# Designing a minibinder against a Plasmodium kinase regulatory subunit

How can a small protein cover a stretch of leucines and aromatic rings while accommodating the charged and polar groups around them? This site on the cAMP-dependent protein kinase regulatory subunit of Plasmodium falciparum poses that problem to a 93-residue minibinder, which meets it with helices 1 and 3.

Target sequence: MAHHHHHHEVLFQGPGAKKRKMYEDILSHVNILKDMDPYERCKVADCLKSKSYNDGEIIIKEGEEGDTFFILIDGNAVASKDNKVIKTYTKGDYFGELALLKNKPRAATIKAQNFCQVVYLDRKSFKRLLGPIEDILHRNVENYKKVLNELGLDTTCIDEN

Starting binder: MSVKGMTKEEAKQELKKRVKRFDRMVNFFFRMYRYGEYDKNSPEYKEYEALGGFAGFLSAILRLDRELDELVKEVLEVVAEAEARERRSRRRR

Modelled complex:
Amino acid sequence: MAHHHHHHEVLFQGPGAKKRKMYEDILSHVNILKDMDPYERCKVADCLKSKSYNDGEIIIKEGEEGDTFFILIDGNAVASKDNKVIKTYTKGDYFGELALLKNKPRAATIKAQNFCQVVYLDRKSFKRLLGPIEDILHRNVENYKKVLNELGLDTTCIDEN
Amino acid sequence: MSVKGMTKEEAKQELKKRVKRFDRMVNFFFRMYRYGEYDKNSPEYKEYEALGGFAGFLSAILRLDRELDELVKEVLEVVAEAEARERRSRRRR
């Protein structure tokens, strides 16, 4: 085959390109990310770090402070509170997302049920990713209000508490 | 949702309703995200929980934004058509 260039492309992809490809399929099924376009998801993938946990290891411990959000990319995990299982997680699920919003003690313990691979993102990294989205959404609100004004509608009740 | 077939006033009111909801969702989400300010008894917090928390609520915001882009176009078309008909009626006098 004179055209084996696709083999070369696979073999010579840069280090970050393999991570992006591996994570893209998983990230497209995560609720927070499924409505992002592929370019936005790639930006998120570039900021993710990875870690593995053995069967029985604690990923998040109830009562500890934390700033990290996790997505389970392989394996199974359980959340427990007061030694009672309250939720189970499989590939593509996420946990710990409240830490992205505010520094609060973890509400439950998350434990690996088998060998798990996770990707994670801390609050600082999340803010950097979400900042442009916030700016766009606020600008879009103002643009929609301008349309209402051009149509002769009062927008003051939109801004009221 | 489509506003084709509505009067211009009905179409305008539908757009205002959707923009109002979008504005409230965006403000609630980022007040909570940036300042930790929220009321667990509010309708917005109940919706936040119903949508599956942070991820579901943000996803709903992003979807509503895309839907509003399309709704604006439809409303402007309805209004333009209605105003053209009104101008024709005035000229017949």

All structures and binding changes here are computed predictions, not laboratory observations. Each round makes substitutions in the working design, the best binder so far.

1. Is affinity likely to rise or fall with D to H at position 23, F to P at 54 and A to L at 55? It is predicted to rise, and this variant becomes the working design. On helix 1, H23 gives up a salt bridge to target K145 and meets target I158. On helix 3, P54 keeps most of phenylalanine's partners, while L55 reaches the target's F69, L100 and F126. Better hydrophobic coverage may explain the gain, though no substitution can take sole credit.

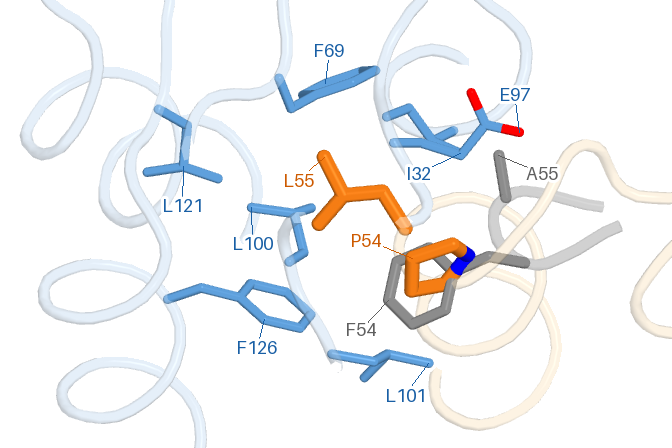
A to L at 55 and F to P at 54, with old side chains gray, new ones orange, and target residues including F69, L100 and F126 blue. The close-ups each come from a single predicted structure, whose polar contacts are dashed; only those that persist from model to model count as bonds in the text.

2. Which should bind more tightly, the working design or a variant with V to L at position 19, F to V at 29 and R to M at 66? The working design, by a large predicted margin. The binder's L19 trades target L148 for V141 and K145, and its V29 no longer reaches target L130. Neutral M66 loses arginine's salt bridges to target D37 and E40 and its hydrogen bond to the D35 backbone, plausibly a costly loss.

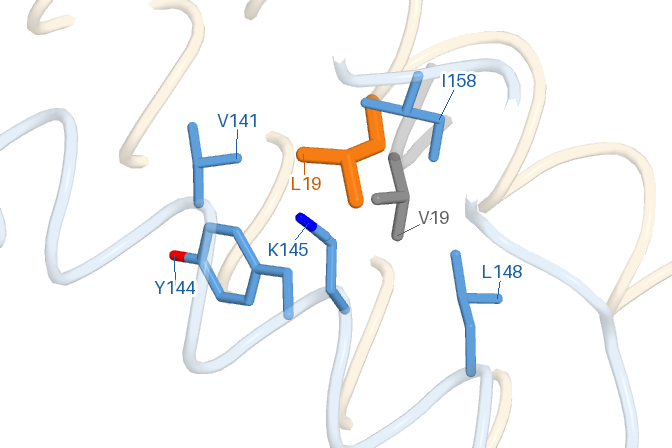
V to L at 19, beside target V141, Y144, K145 and L148.

3. How does the binder fare with L to W at position 58, R to Y at 66 and L to M at 76? Far worse, according to the prediction. Along helix 3, W58 still lies against target L130 and I133, and M76 against target L151, but Y66 finds no lasting partner. The lost arginine is again a suspect, although tryptophan's bulk may also matter.

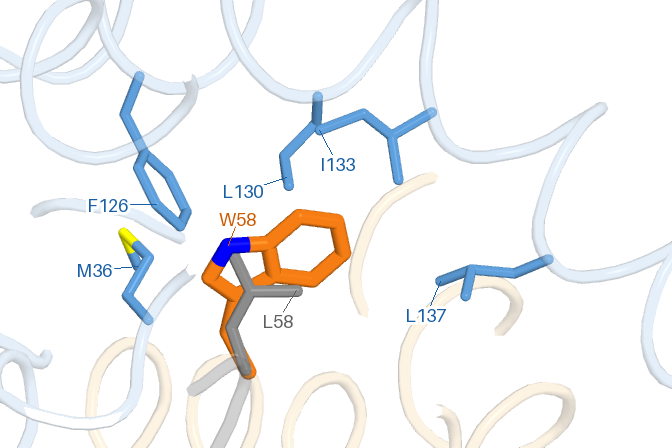
L to W at 58, among target M36, L130 and I133.

4. Do F to M at position 22, V to I at 75 and L to K at 76 improve predicted binding? No, it is roughly equal, and the working design stays. The binder's M22 covers target L137, V141 and Y144 as phenylalanine does, suggesting that a ring is dispensable here. On helix 3, I75 settles against target L151 as K76 lets go of it, so these changes may offset each other.

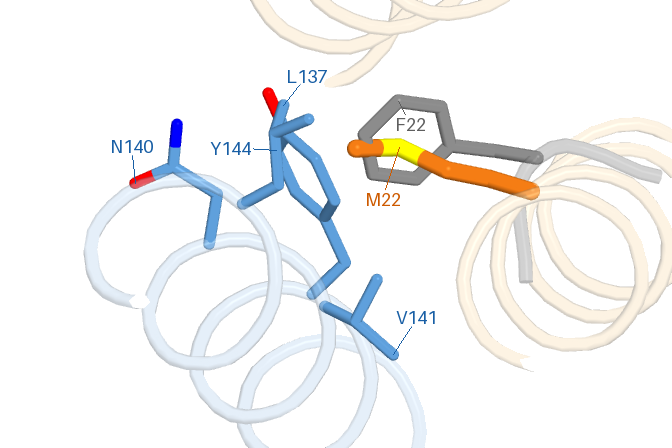
F to M at 22, facing target L137, V141 and Y144.

5. Would you expect Q to W at position 13, G to N at 53 and P to K at 54 to destabilise the complex? Yes, it is likely destabilised. Neither W13 on helix 1 nor N53 in the binder's loop holds a contact, at positions that were already marginal. Its K54 retains target L101 but loses E97 and F126, so a flexible, charged side chain seems ill suited to this largely nonpolar patch.

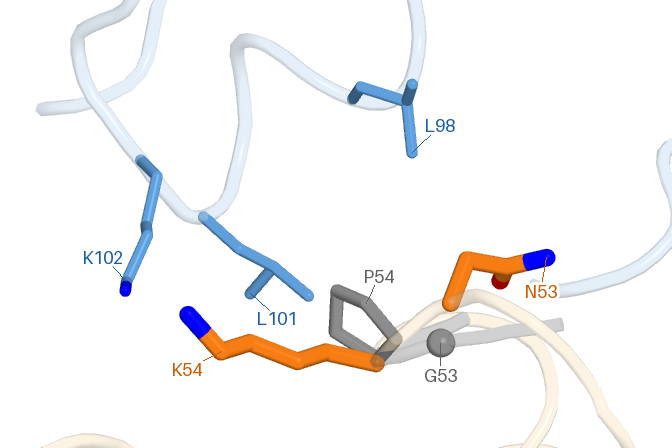
P to K at 54 and G to N at 53, with the old binder overlaid on the new pose, near target L98, L101 and K102.

6. Is affinity likely to be gained or lost with V to T at position 19 and L to A at 55? Probably neither, so the working design stands. Threonine resembles valine in shape and keeps target Y144, L148 and I158. The binder's A55 retains only target I32, losing F69, L100 and F126. The contacts do not explain why this costs so little, and the result cautions against crediting leucine alone for round 1.

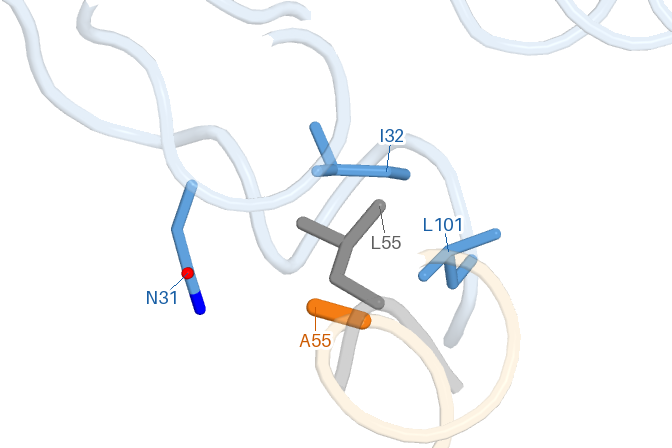
L to A at 55, with the old binder overlaid on the new pose, near target N31, I32 and L101.

7. Compare the working design with a variant carrying N to D at position 27, R to W at 63 and R to Y at 66: which binds more tightly? The working design is predicted to. Binder position 27 stays peripheral. On helix 3, W63 loses the salt bridge to target D35, while Y66 leaves target D37 and E40 for N31. Aromatic rings apparently cannot replace positive charge opposite this acidic stretch.

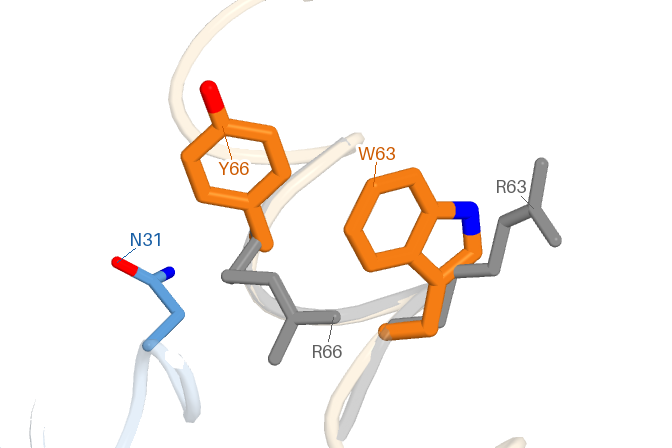
R to Y at 66 and R to W at 63, with the old binder overlaid on the new pose, shown with target N31.

8. How does a variant with F to L at position 30 and G to R at 56 compare? It is expected to fare worse. The binder's F30 spans target L130, E134 and L137, whereas L30 meets only target E134 and H138. A new hydrogen bond from binder R56 to target Y94 seemingly fails to repay the lost hydrophobic contact.

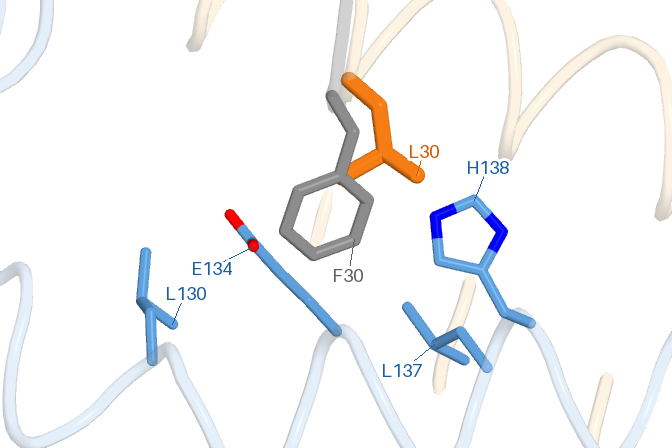
F to L at 30, beside target L130, E134, L137 and H138.

9. Is a variant with K to L at position 20, M to E at 32 and Y to T at 33 predicted to be an improvement? No, it comes out about level and is not kept. On helix 1, L20 preserves contact with target I158, and E32 only grazes target L101. The smaller T33 loses target K127 but still touches L101 and L130, which may be enough to match tyrosine.

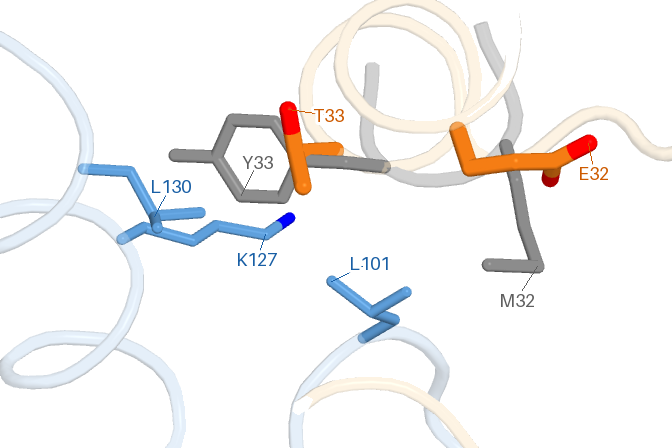
Y to T at 33 and M to E at 32, near target L101, K127 and L130.

10. Should Y to F at position 33 and L to K at 62 make the complex less stable? No, it is likely stabilised, and both substitutions join the working design. Without the hydroxyl, binder F33 exchanges target K127 and L130 for L100 and F126 while keeping L101, a wholly nonpolar setting. Binder K62 forms a salt bridge with target E40, which leucine merely rested against. Both changes suit their surroundings, and either could supply the gain.

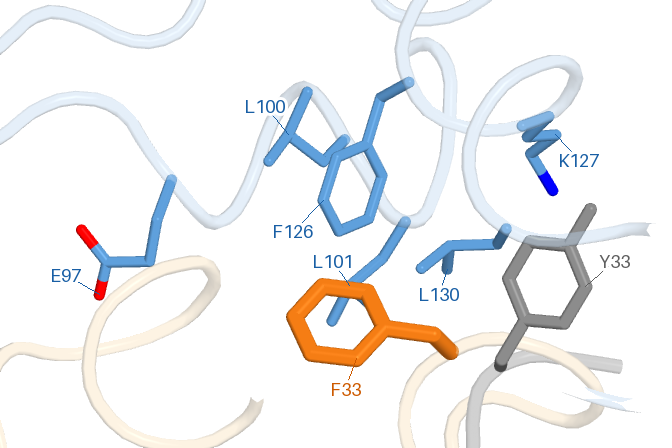
Y to F at 33, among target L100, L101, F126 and K127.

11. Which way is affinity likely to move with V to A at position 26 and F to Y at 29? It is predicted to fall. The binder's A26 still touches target L137, while its Y29 shifts from target L130 to I133, E134 and L137. Binder F30 also loses target L130, and binder L58 loses target I133, hinting that neighbouring packing is disturbed.

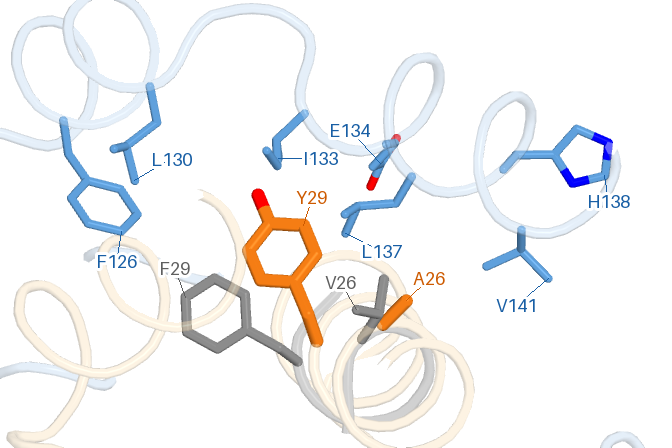
F to Y at 29 and V to A at 26, facing target L130, I133, E134 and L137.

12. Which is the tighter binder, a variant with R to Y at position 34, S to K at 59 and D to Y at 69, or the working design? The prediction strongly favors the working design. Binder Y34 forfeits the salt bridge to target E134, and binder K59 touches target I32 instead of hydrogen bonding to the D35 backbone. Binder Y69 bonds to target Y144 only through its own backbone. Together, these polar losses plausibly account for the large drop.

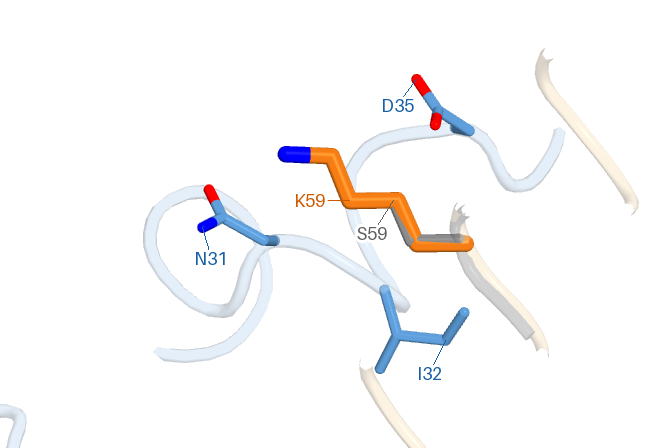
S to K at 59, with the old binder overlaid on the new pose, near target N31, I32 and D35.

13. How does the design do with M to S at position 32, Y to K at 38 and R to N at 66? Its modelled binding is far worse. Both S32 on helix 1 and K38 in the following loop lose target L101. Short, neutral N66 only brushes target D35, where arginine makes a salt bridge and a hydrogen bond. Hydrophobic and electrostatic losses probably add up.

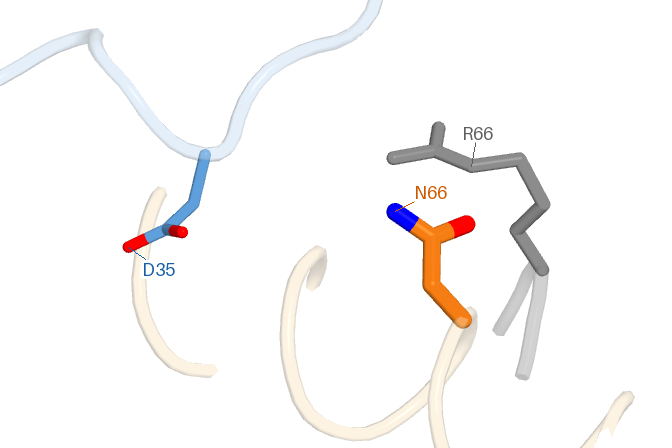
R to N at 66, opposite target D35.

14. Would F to I at position 33, G to Y at 56 and D to N at 65 be an advance? No, they are a predicted step backward. Binder I33 leaves target L100 and F126 for K127 and L130, resembling the earlier tyrosine. Binder Y56 gains a hydrogen bond to target Y94, and binder N65 keeps those to target N140 and Y144. Losing the ring's packing is a plausible cause, though the other substitutions cannot be excluded.

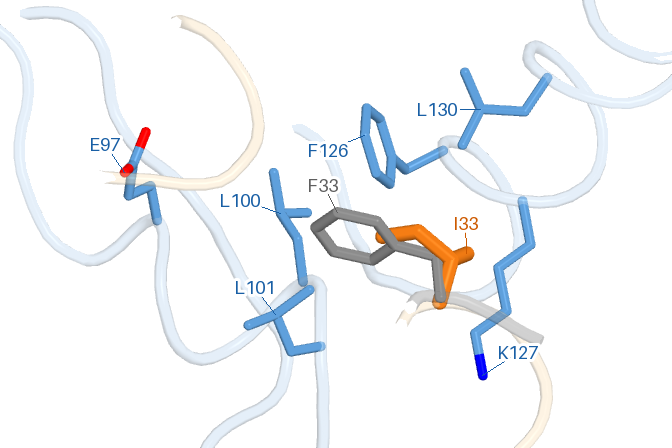
F to I at 33, among target L100, L101, F126 and L130.

15. Are K to W at position 12, L to Y at 15 and V to S at 19 likely to destabilise the complex? Yes, the predicted loss is large. On helix 1, W12 spreads over target Y144, V147 and L148 but loses lysine's hydrogen bond to the target L151 backbone. Binder Y15 and S19 form new hydrogen bonds, yet the pose shifts, and the binder's K16 and K20 lose contacts with target L148, D154 and I158. The added bulk may push the helix out of place.

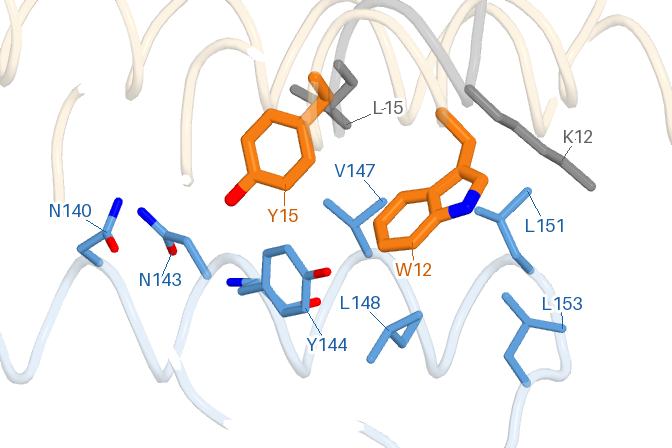
K to W at 12 and L to Y at 15, beside target Y144, V147, L148 and L151.

The best design overall comes from round 10 and is predicted to bind far better than the start. It carries D to H at position 23, Y to F at 33, F to P at 54, A to L at 55 and L to K at 62.

Final binder: MSVKGMTKEEAKQELKKRVKRFHRMVNFFFRMFRYGEYDKNSPEYKEYEALGGPLGFLSAIKRLDRELDELVKEVLEVVAEAEARERRSRRRR

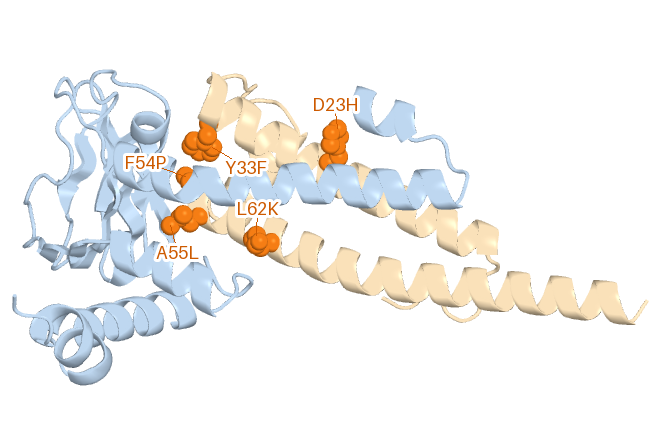
The final complex, with the target pale blue, the binder pale orange and side chains that differ from the start as orange spheres.

What does this target want from a binder? Because substitutions come in groups, individual preferences remain inferences. The predictions favor a nonpolar centre, with phenylalanines at binder positions 29, 30 and 33 covering target L100, L101, F126, L130 and L137. Binder P54 and L55 extend this surface to target F69, although alanine at 55 appears tolerated. Binder position 19 seems to suit a compact, branched side chain, and 22 a hydrophobic one.

Around that centre, the predictions favor complementary charge: binder K62, R63 and R66 opposite target E40 and D35, and binder R34 opposite target E134. Small hydrogen-bonding side chains suit binder position 59, facing the target D35 backbone, and positions 65 and 69, facing target Y144. The predictions disfavor replacing binder R66, since every variant lacking it fares worse. They also argue against lysine at binder position 54, a smaller side chain at 30, and bulky aromatics at 12 and 15.